# Mutating a nanobody against a Bordetella single-stranded DNA-binding protein

The surface this nanobody covers has two parts: a pair of strands joined by a loop, and a nearby helix with the residues leading into it. Both belong to the SSB domain of the single-stranded DNA-binding protein from Bordetella bronchiseptica. All structures and binding effects here come from computation, not measurement.

Target sequence: VNKVILVGNLGRDPEVRYSPDGAAICNVSIATTSQWKDKASGERREETEWHRVVMYNRLAEIAGEYLKKGRSVYIEGRLKTRKWQDKDTGADRYSTEIVADQMQMLG

Starting binder: QLQLVESGGGLVQAGGSLRLSCTASGSADNMGWFRQGPGKEREFVAVILRSGRTAYYVDSVKGRFTISRDNAKNTLYLQMNSLKSEDTAVYYCAAMDYRGNYRDTYWGKGTRVTVSS

Co-folded model of the target and the binder:
């Protein structure tokens, strides 16, 4: 099973672009924050993880029309790692993204 | 089967304006303009969503081109101002009908725009 579920916030306004054959593509960064109390110090701590999320077609449209920086969202999707080559160095590079299957606006 | 008919292309001098129109045989969710210049691959120009309030443009035309639609007439427009020679292309009307993860795209036959120096 390849499934990702996120609840988090947009880091920037979404940007939508279109492929030559008419596909809508929207990339966003989603922040998730974990909070806990440090057992040793008793201090409250937090840690933020950033996720690259790709939305296509209908989801990309909805994201572009309604999402803004800071908006809370629920994302379901799957991980996809793509290989690409750095044109300057020729080195193989890998990017892991979450391809969204569902998105719901929260709050 | 959605059919799209473009009109309004022609010859215009640099700095001039043209307005393209595209009439659809029925309603469509998203409508847009794409273009293919001489010796180039087709590229995205502009799209407007069903509501008519949200539009996206390729960077090279921002501030010069305005896309709009009249849903009562099933008609899409592209107002092209401050035209440049690099805008010379065949302009294609497109409609995109999204059904979940599927996309149906319909294309017109295109209208030629030539911008002379």
């Amino acid at each position: 099973v390849n499934k990702v579920i996120l609840v988090g916030n947009l880091g920037r306004d979404p940007e939508v672009r279109y492929s030559p054959d008419g596909a809508a593509i929207c990339n966003v960064s989603i922040a998730t924050t974990s909070q806990w109390k440090d057992k040793a110090s008793g201090e409250r701590r937090e840690e933020t993880e950033w996720h690259r999320v790709v939305m296509y077609n209908r989801l990309a449209e909805i994201a572009g029309e309604y999402l803004k920086k800071g908006r809370s969202v629920y994302i379901e999707g799957r991980l996809k790692t793509r290989k690409w080559q750095d044109k300057d160095t020729g080195a193989d590079r890998y990017s892991t993204e979450i391809v969204a299957d569902q998105m719901q606006m929260l709050g | 089967q959605l059919q799209l008919v473009e009109s309004g292309g022609g010859l215009v001098q640099a700095g001039g304006s043209l307005r393209l129109s595209c009439t659809a045989s029925g309603s469509a969710d998203n409508m847009g303009w794409f273009r293919q210049g001489p010796g180039k691959e087709r590229e995205f120009v502009a799209v407007i969503l069903r509501s008519g309030r949200t539009a996206y443009y390729v960077d090279s035309v921002k501030g010069r081109f305005t896309i709009s639609r009249d849903n009562a007439k099933n008609t899409l427009y592209l107002q092209m101002n401050s035209l440049k020679s690099e805008d010379t292309a065949v302009y294609y009307c497109a409609a995109m009908d999204y059904r979940g993860n599927y996309r149906d795209t319909y294309w017109g036959k295109g209208t030629r725009v030539t911008v002379s120096s």

Numbering runs sequentially along each chain, with no antibody scheme. Every mutation is in the binder, and each trial builds on, and is compared with, the best design so far.

## Trial 1: Leu49 to Arg

Should we worry that Leu49 to Arg might wreck binding?

No, predicted binding is about the same, and Leu stays. Leu49 rests against the target's helix residues Glu61 and Glu65. Arg forms salt bridges with both, but the cost of pulling these charges from water may cancel the gain.

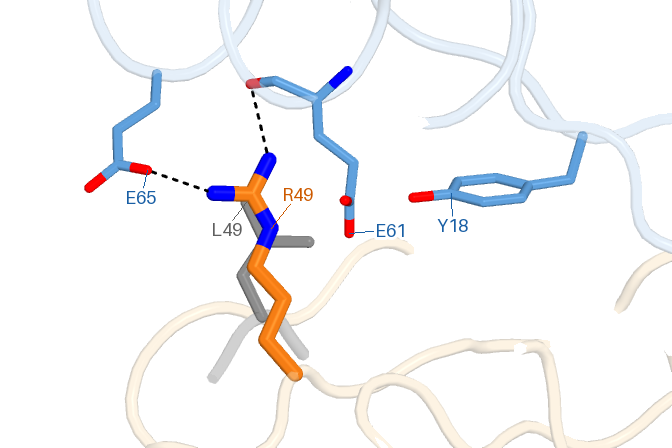
Leu49 to Arg, with the old side chain gray, the new one orange, and target Tyr18, Glu61 and Glu65 blue. Throughout, dashed lines are the polar contacts of just the one model drawn; the discussion ignores those that don't recur across predictions.

## Trial 2: Ala55 to Thr

Does binding get worse or better with Ala55 to Thr?

Better, the prediction says, and Thr is carried forward. Neither residue touches the target steadily, so the effect is probably indirect. Elsewhere, the backbones of binder Gly100 and Asn101 gain hydrogen bonds to target Arg58 and Asn57, respectively.

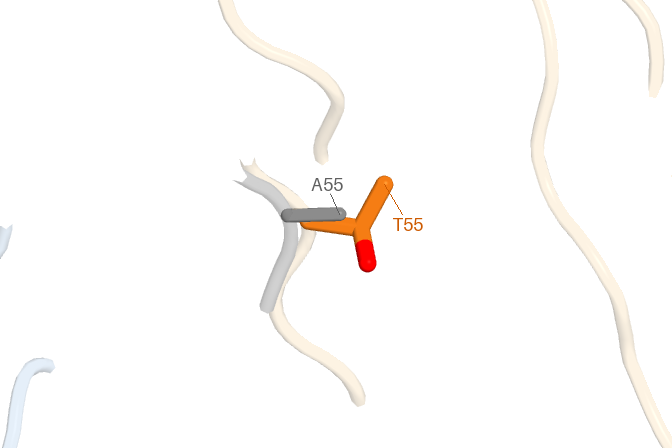
Ala55 to Thr, with no target residue near enough to draw.

## Trial 3: Asn30 to Ser

Is there any binding benefit from Asn30 to Ser?

Yes, a predicted benefit, so Ser is kept. In the best design so far, Asn30 only grazes target Glu61, whereas Ser hydrogen-bonds to it. A small hydroxyl side chain may fit better beside this carboxylate, which also gains a hydrogen bond from binder Tyr98.

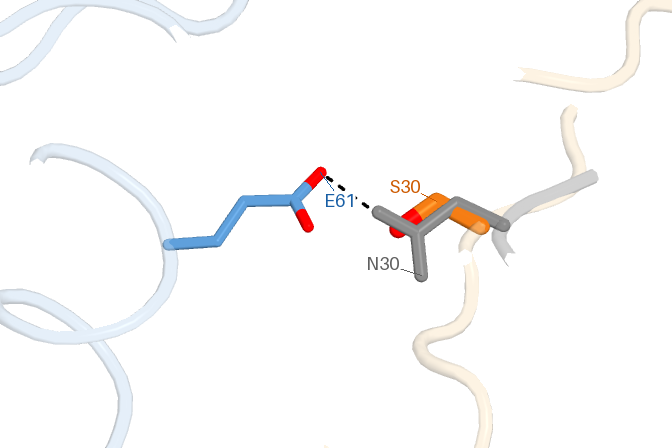
Asn30 to Ser beside target Glu61.

## Trial 4: Asp97 to Asn, Arg99 to Val, Arg103 to Leu

Is there any penalty for combining Asp97 to Asn, Arg99 to Val and Arg103 to Leu?

None; a slight bonus is predicted, and all three are kept. Positions 97 and 99 make no lasting target contact before or after. Leu103 gives up Arg's contacts with target Asp21, Gly22 and Asn57 but still touches Ala23, while binder Thr105 takes over hydrogen bonding to the Asp21 backbone. No single mutation can be credited.

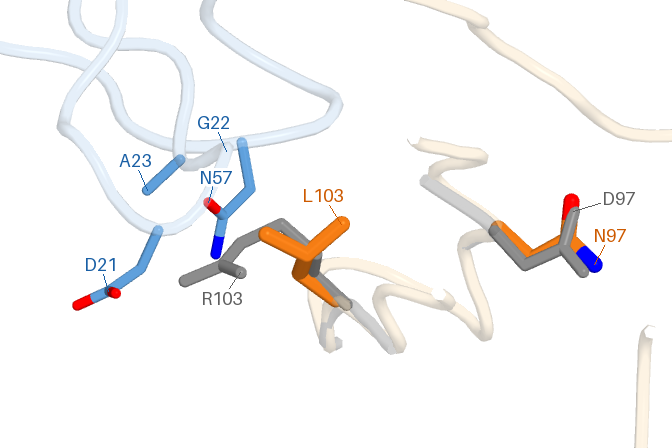
Arg103 to Leu and Asp97 to Asn, with target Asp21, Gly22, Ala23 and Asn57.

## Trial 5: Leu103 to Asn

Is Leu103 to Asn cause for concern?

Yes, binding is predicted to worsen, so Leu stays. Asn keeps the contact with target Ala23 and adds a hydrogen bond to the target's Asp21 backbone. However, binder Arg42 loses its salt bridge to Asp21 and binder Tyr98 its hydrogen bond to target Glu61, which may outweigh that gain.

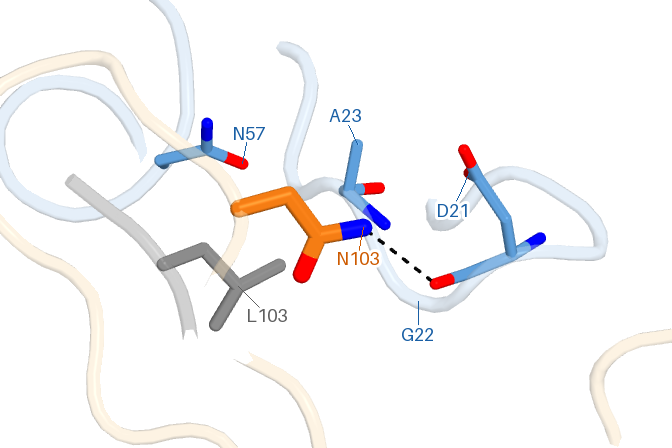
Leu103 to Asn, with target Asp21, Gly22, Ala23 and Asn57.

## Trial 6: Val47 to Trp

Is binding worse or better with Val47 to Trp?

Far worse, by prediction, and Val stays. Val47 sits against target Tyr18, while the Trp variant cannot be placed reliably on the target. The large ring probably lacks room.

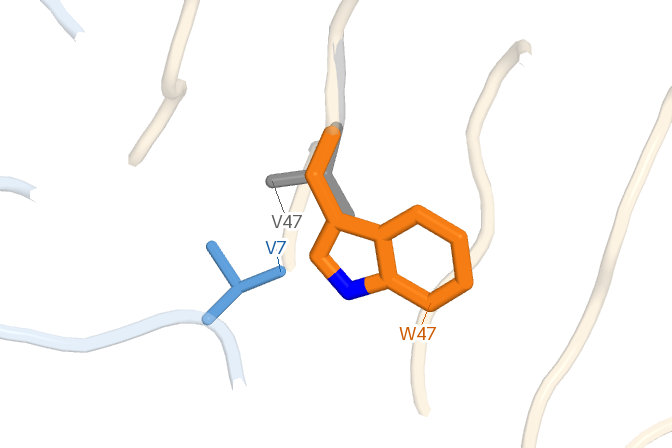
Val47 to Trp, with the old binder laid onto the new pose and target Val7 drawn.

## Trial 7: Asn101 to Ser

Does Asn101 to Ser bring any benefit?

None. It is a predicted liability and is dropped. The Asn side chain hydrogen-bonds to the backbone of target Tyr56, Arg58 and Leu59. Ser keeps only the bond from its own backbone to target Asn57, and seems too short to replace the amide.

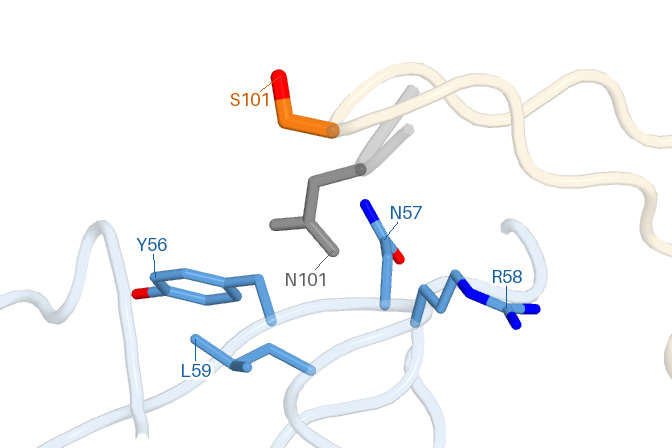
Asn101 to Ser, with target Tyr56, Asn57, Arg58 and Leu59.

## Trial 8: Tyr98 to His

Does Tyr98 to His carry a binding penalty?

Yes, a predicted penalty, so Tyr remains. Tyr98 lies across target Asn57, Arg58 and Glu61. His still hydrogen-bonds to Glu61 but nestles only against Arg58, suggesting that the larger ring's coverage matters.

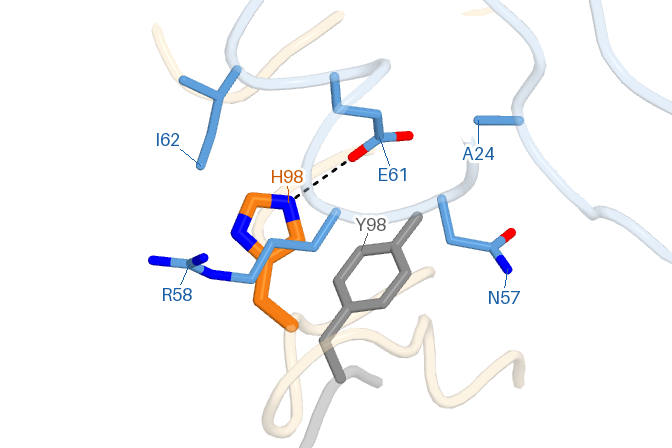
Tyr98 to His, with target residues including Asn57, Arg58 and Glu61.

## Trial 9: Leu49 to Arg

Should we worry about Leu49 to Arg in the present design?

Yes, binding is now predicted to worsen greatly, and Leu stays. Arg again trades Leu's nonpolar surface for salt bridges to target Glu61 and Glu65. This time binder Ser51 and Thr54 lose their hydrogen bonds to Glu65, so Arg may be displacing useful partners. A mutation that is harmless in one design can be costly in another.

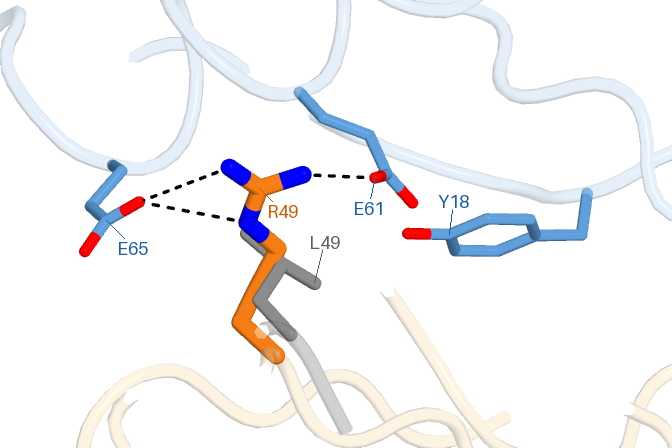
Leu49 to Arg, with target Tyr18, Glu61 and Glu65.

## Trial 10: Val47 to Ile

Does Val47 to Ile make binding worse or better?

Worse, as modelled, so Val is retained. Both touch target Tyr18, but with Ile, binder Asn101 loses hydrogen bonds to target Tyr56, Asn57 and Arg58. Even a little extra bulk may change how the binder sits.

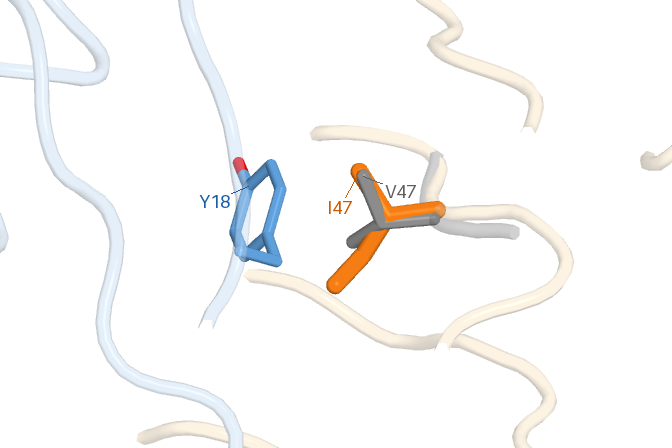
Val47 to Ile beside target Tyr18.

## Trial 11: Thr105 to Lys

Is anything gained from Thr105 to Lys?

No, it is a large predicted liability, and Thr stays. Lys keeps the hydrogen bond to the target's Asp21 backbone and also leans on that residue. Yet binder Leu103 leaves target Ala23 and binder Asn101 loses hydrogen bonds, so the longer side chain may unsettle its loop.

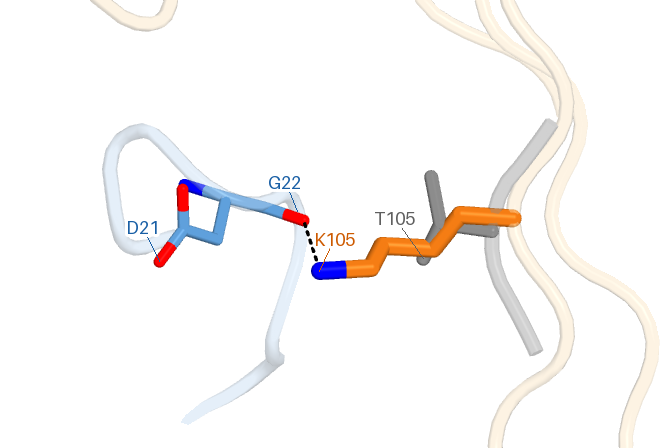
Thr105 to Lys, with target Asp21 and Gly22.

## Trial 12: Thr54 to Arg

Is there any binding penalty from Thr54 to Arg?

Yes, one is predicted, and Thr remains. Thr54 both rests on and hydrogen-bonds to target Glu65. Arg bonds to the backbone of target Gly64 and Glu65, but brings its positive charge near target Lys68, which probably repels it.

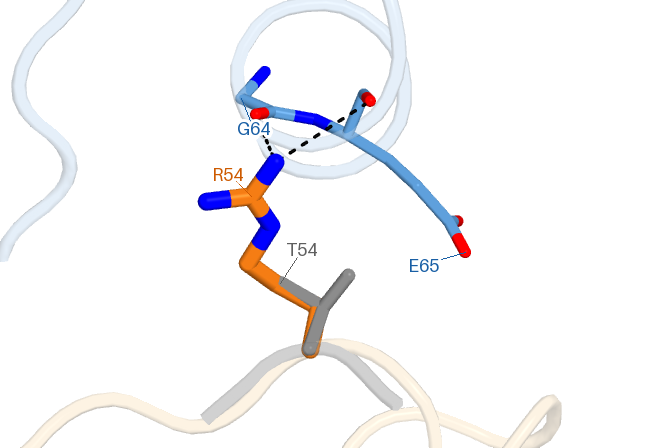
Thr54 to Arg, with target Gly64 and Glu65.

## Trial 13: Ser30 to Lys

Could Ser30 to Lys damage binding?

Yes, binding is predicted to be far worse, so Ser stays. Lys replaces the hydrogen bond to target Glu61 with a salt bridge, but the binder shifts, and its Phe34 and Arg42 lose contacts with the target loop at Pro20 and Asp21. Making room for Lys may force that move.

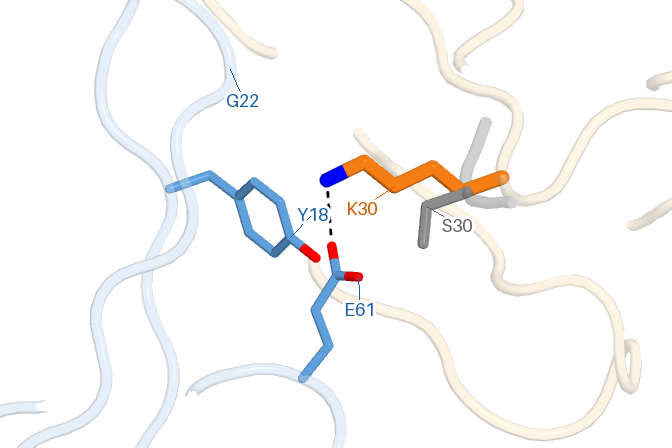
Ser30 to Lys, with target Tyr18, Gly22 and Glu61.

## Trial 14: Gly52 to Ile, Tyr102 to Asp, Asp104 to Asn

Is binding worse or better with Gly52 to Ile, Tyr102 to Asp and Asp104 to Asn together?

Neither, according to the prediction, and the set is not kept. None of these positions holds a steady target contact before or after, which may explain why so little changes.

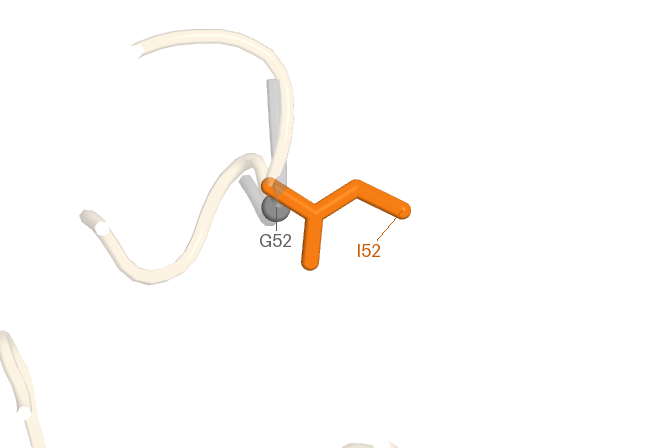
Gly52 to Ile, with no target residue close enough to show.

## Trial 15: Ser30 to His

Does binding benefit from Ser30 to His?

No, a severe loss is predicted, and Ser remains. Ser hydrogen-bonds to target Glu61, whereas the His variant yields no trustworthy arrangement from which to read contacts. Crowding is plausible, since the larger Asn and Lys also trail Ser.

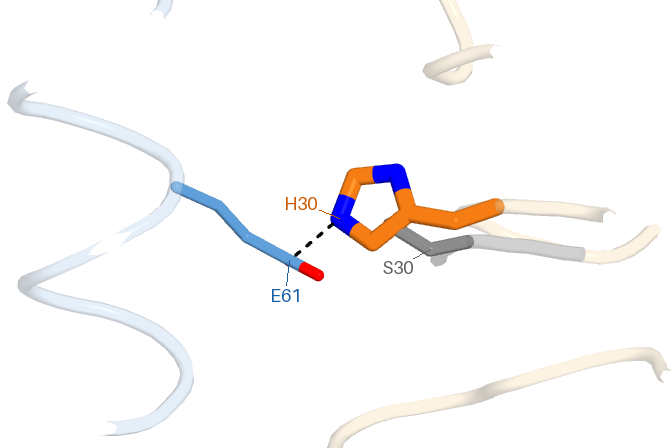
Ser30 to His, with target Glu61.

## Trial 16: Thr105 to Tyr

Does Thr105 to Tyr come with a penalty?

Yes, a heavy predicted one, so Thr stays. Tyr trades the hydrogen bond to the target's Asp21 backbone for bonds to target Gly22, Ala23 and Asn57. Meanwhile binder Thr54 loses target Glu65, and binder Tyr56 loses target Tyr18. As with Lys, a large residue here seems to cost contacts elsewhere.

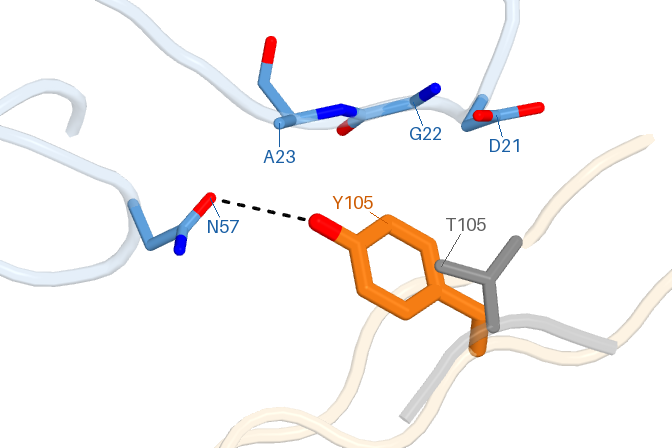
Thr105 to Tyr, with target Asp21, Gly22, Ala23 and Asn57.

## Trial 17: Ser30 to Asp, Thr55 to Ala, Tyr102 to Asp

Should we be wary of combining Ser30 to Asp, Thr55 to Ala and Tyr102 to Asp?

Yes, predicted binding falls sharply, and none is kept. Asp30 puts a negative charge beside target Glu61, where Ser made a hydrogen bond. Positions 55 and 102 still lack steady target contacts, though Ala55 undoes an earlier gain. Repulsion probably contributes, but the effects cannot be separated.

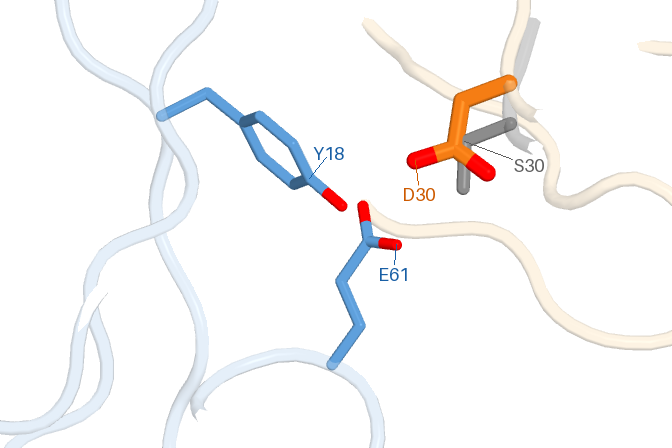
Ser30 to Asp, with target Tyr18 and Glu61.

## Trial 18: Leu49 to Lys, Met96 to Arg, Tyr98 to Asn

Do Leu49 to Lys, Met96 to Arg and Tyr98 to Asn together make binding worse or better?

Far worse, as computed, and they are dropped. Beforehand, Leu49 and Tyr98 lie against the target helix, while Met96 just brushes target Tyr18 and Gly22. The variant has no dependable placement, so contacts cannot show which mutation is responsible.

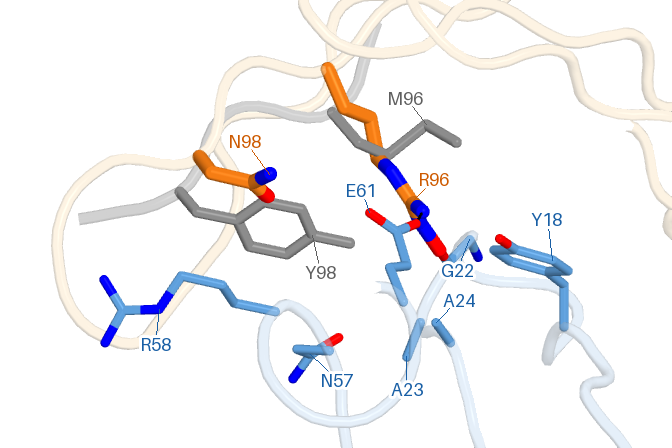
Tyr98 to Asn and Met96 to Arg, with target residues including Tyr18, Gly22, Arg58 and Glu61.

## The resulting design

The best design overall comes from trial 4 and is predicted to bind far better than the start, with a confidently modelled interface. It carries Asn30 to Ser, Ala55 to Thr, Asp97 to Asn, Arg99 to Val and Arg103 to Leu.

Final binder: QLQLVESGGGLVQAGGSLRLSCTASGSADSMGWFRQGPGKEREFVAVILRSGRTTYYVDSVKGRFTISRDNAKNTLYLQMNSLKSEDTAVYYCAAMNYVGNYLDTYWGKGTRVTVSS

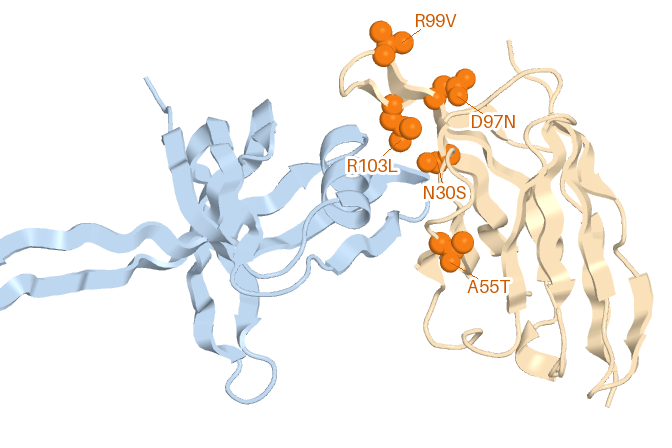
The whole final complex, with the target pale blue, the binder pale orange and side chains that differ from the start as orange spheres.

## What this target wants from a binder

Along the target helix, the predictions favor uncharged partners for Glu61 and Glu65: small hydroxyl side chains at binder positions 30, 51 and 54, Leu at 49 and a broad Tyr ring at 98. They also favor the binder's Asn101 amide for holding the backbone where that helix begins, and Thr55 away from direct contact.

On the target's strands and loop, they favor a compact Val47 against target Tyr18, Leu103 against target Ala23, and a small Thr105 bonded to the target's Asp21 backbone. Binder Phe34, Arg42, Phe44, Tyr56 and Trp107 complete this side, though no trial varies them.

The predictions argue against extra bulk at binder positions 30, 47 and 105, smaller residues at 98 and 101, Arg at 49 or 54, and probably a negative charge at 30. They favor preserving contacts across both parts of the surface over adding a salt bridge or hydrogen bond at one spot.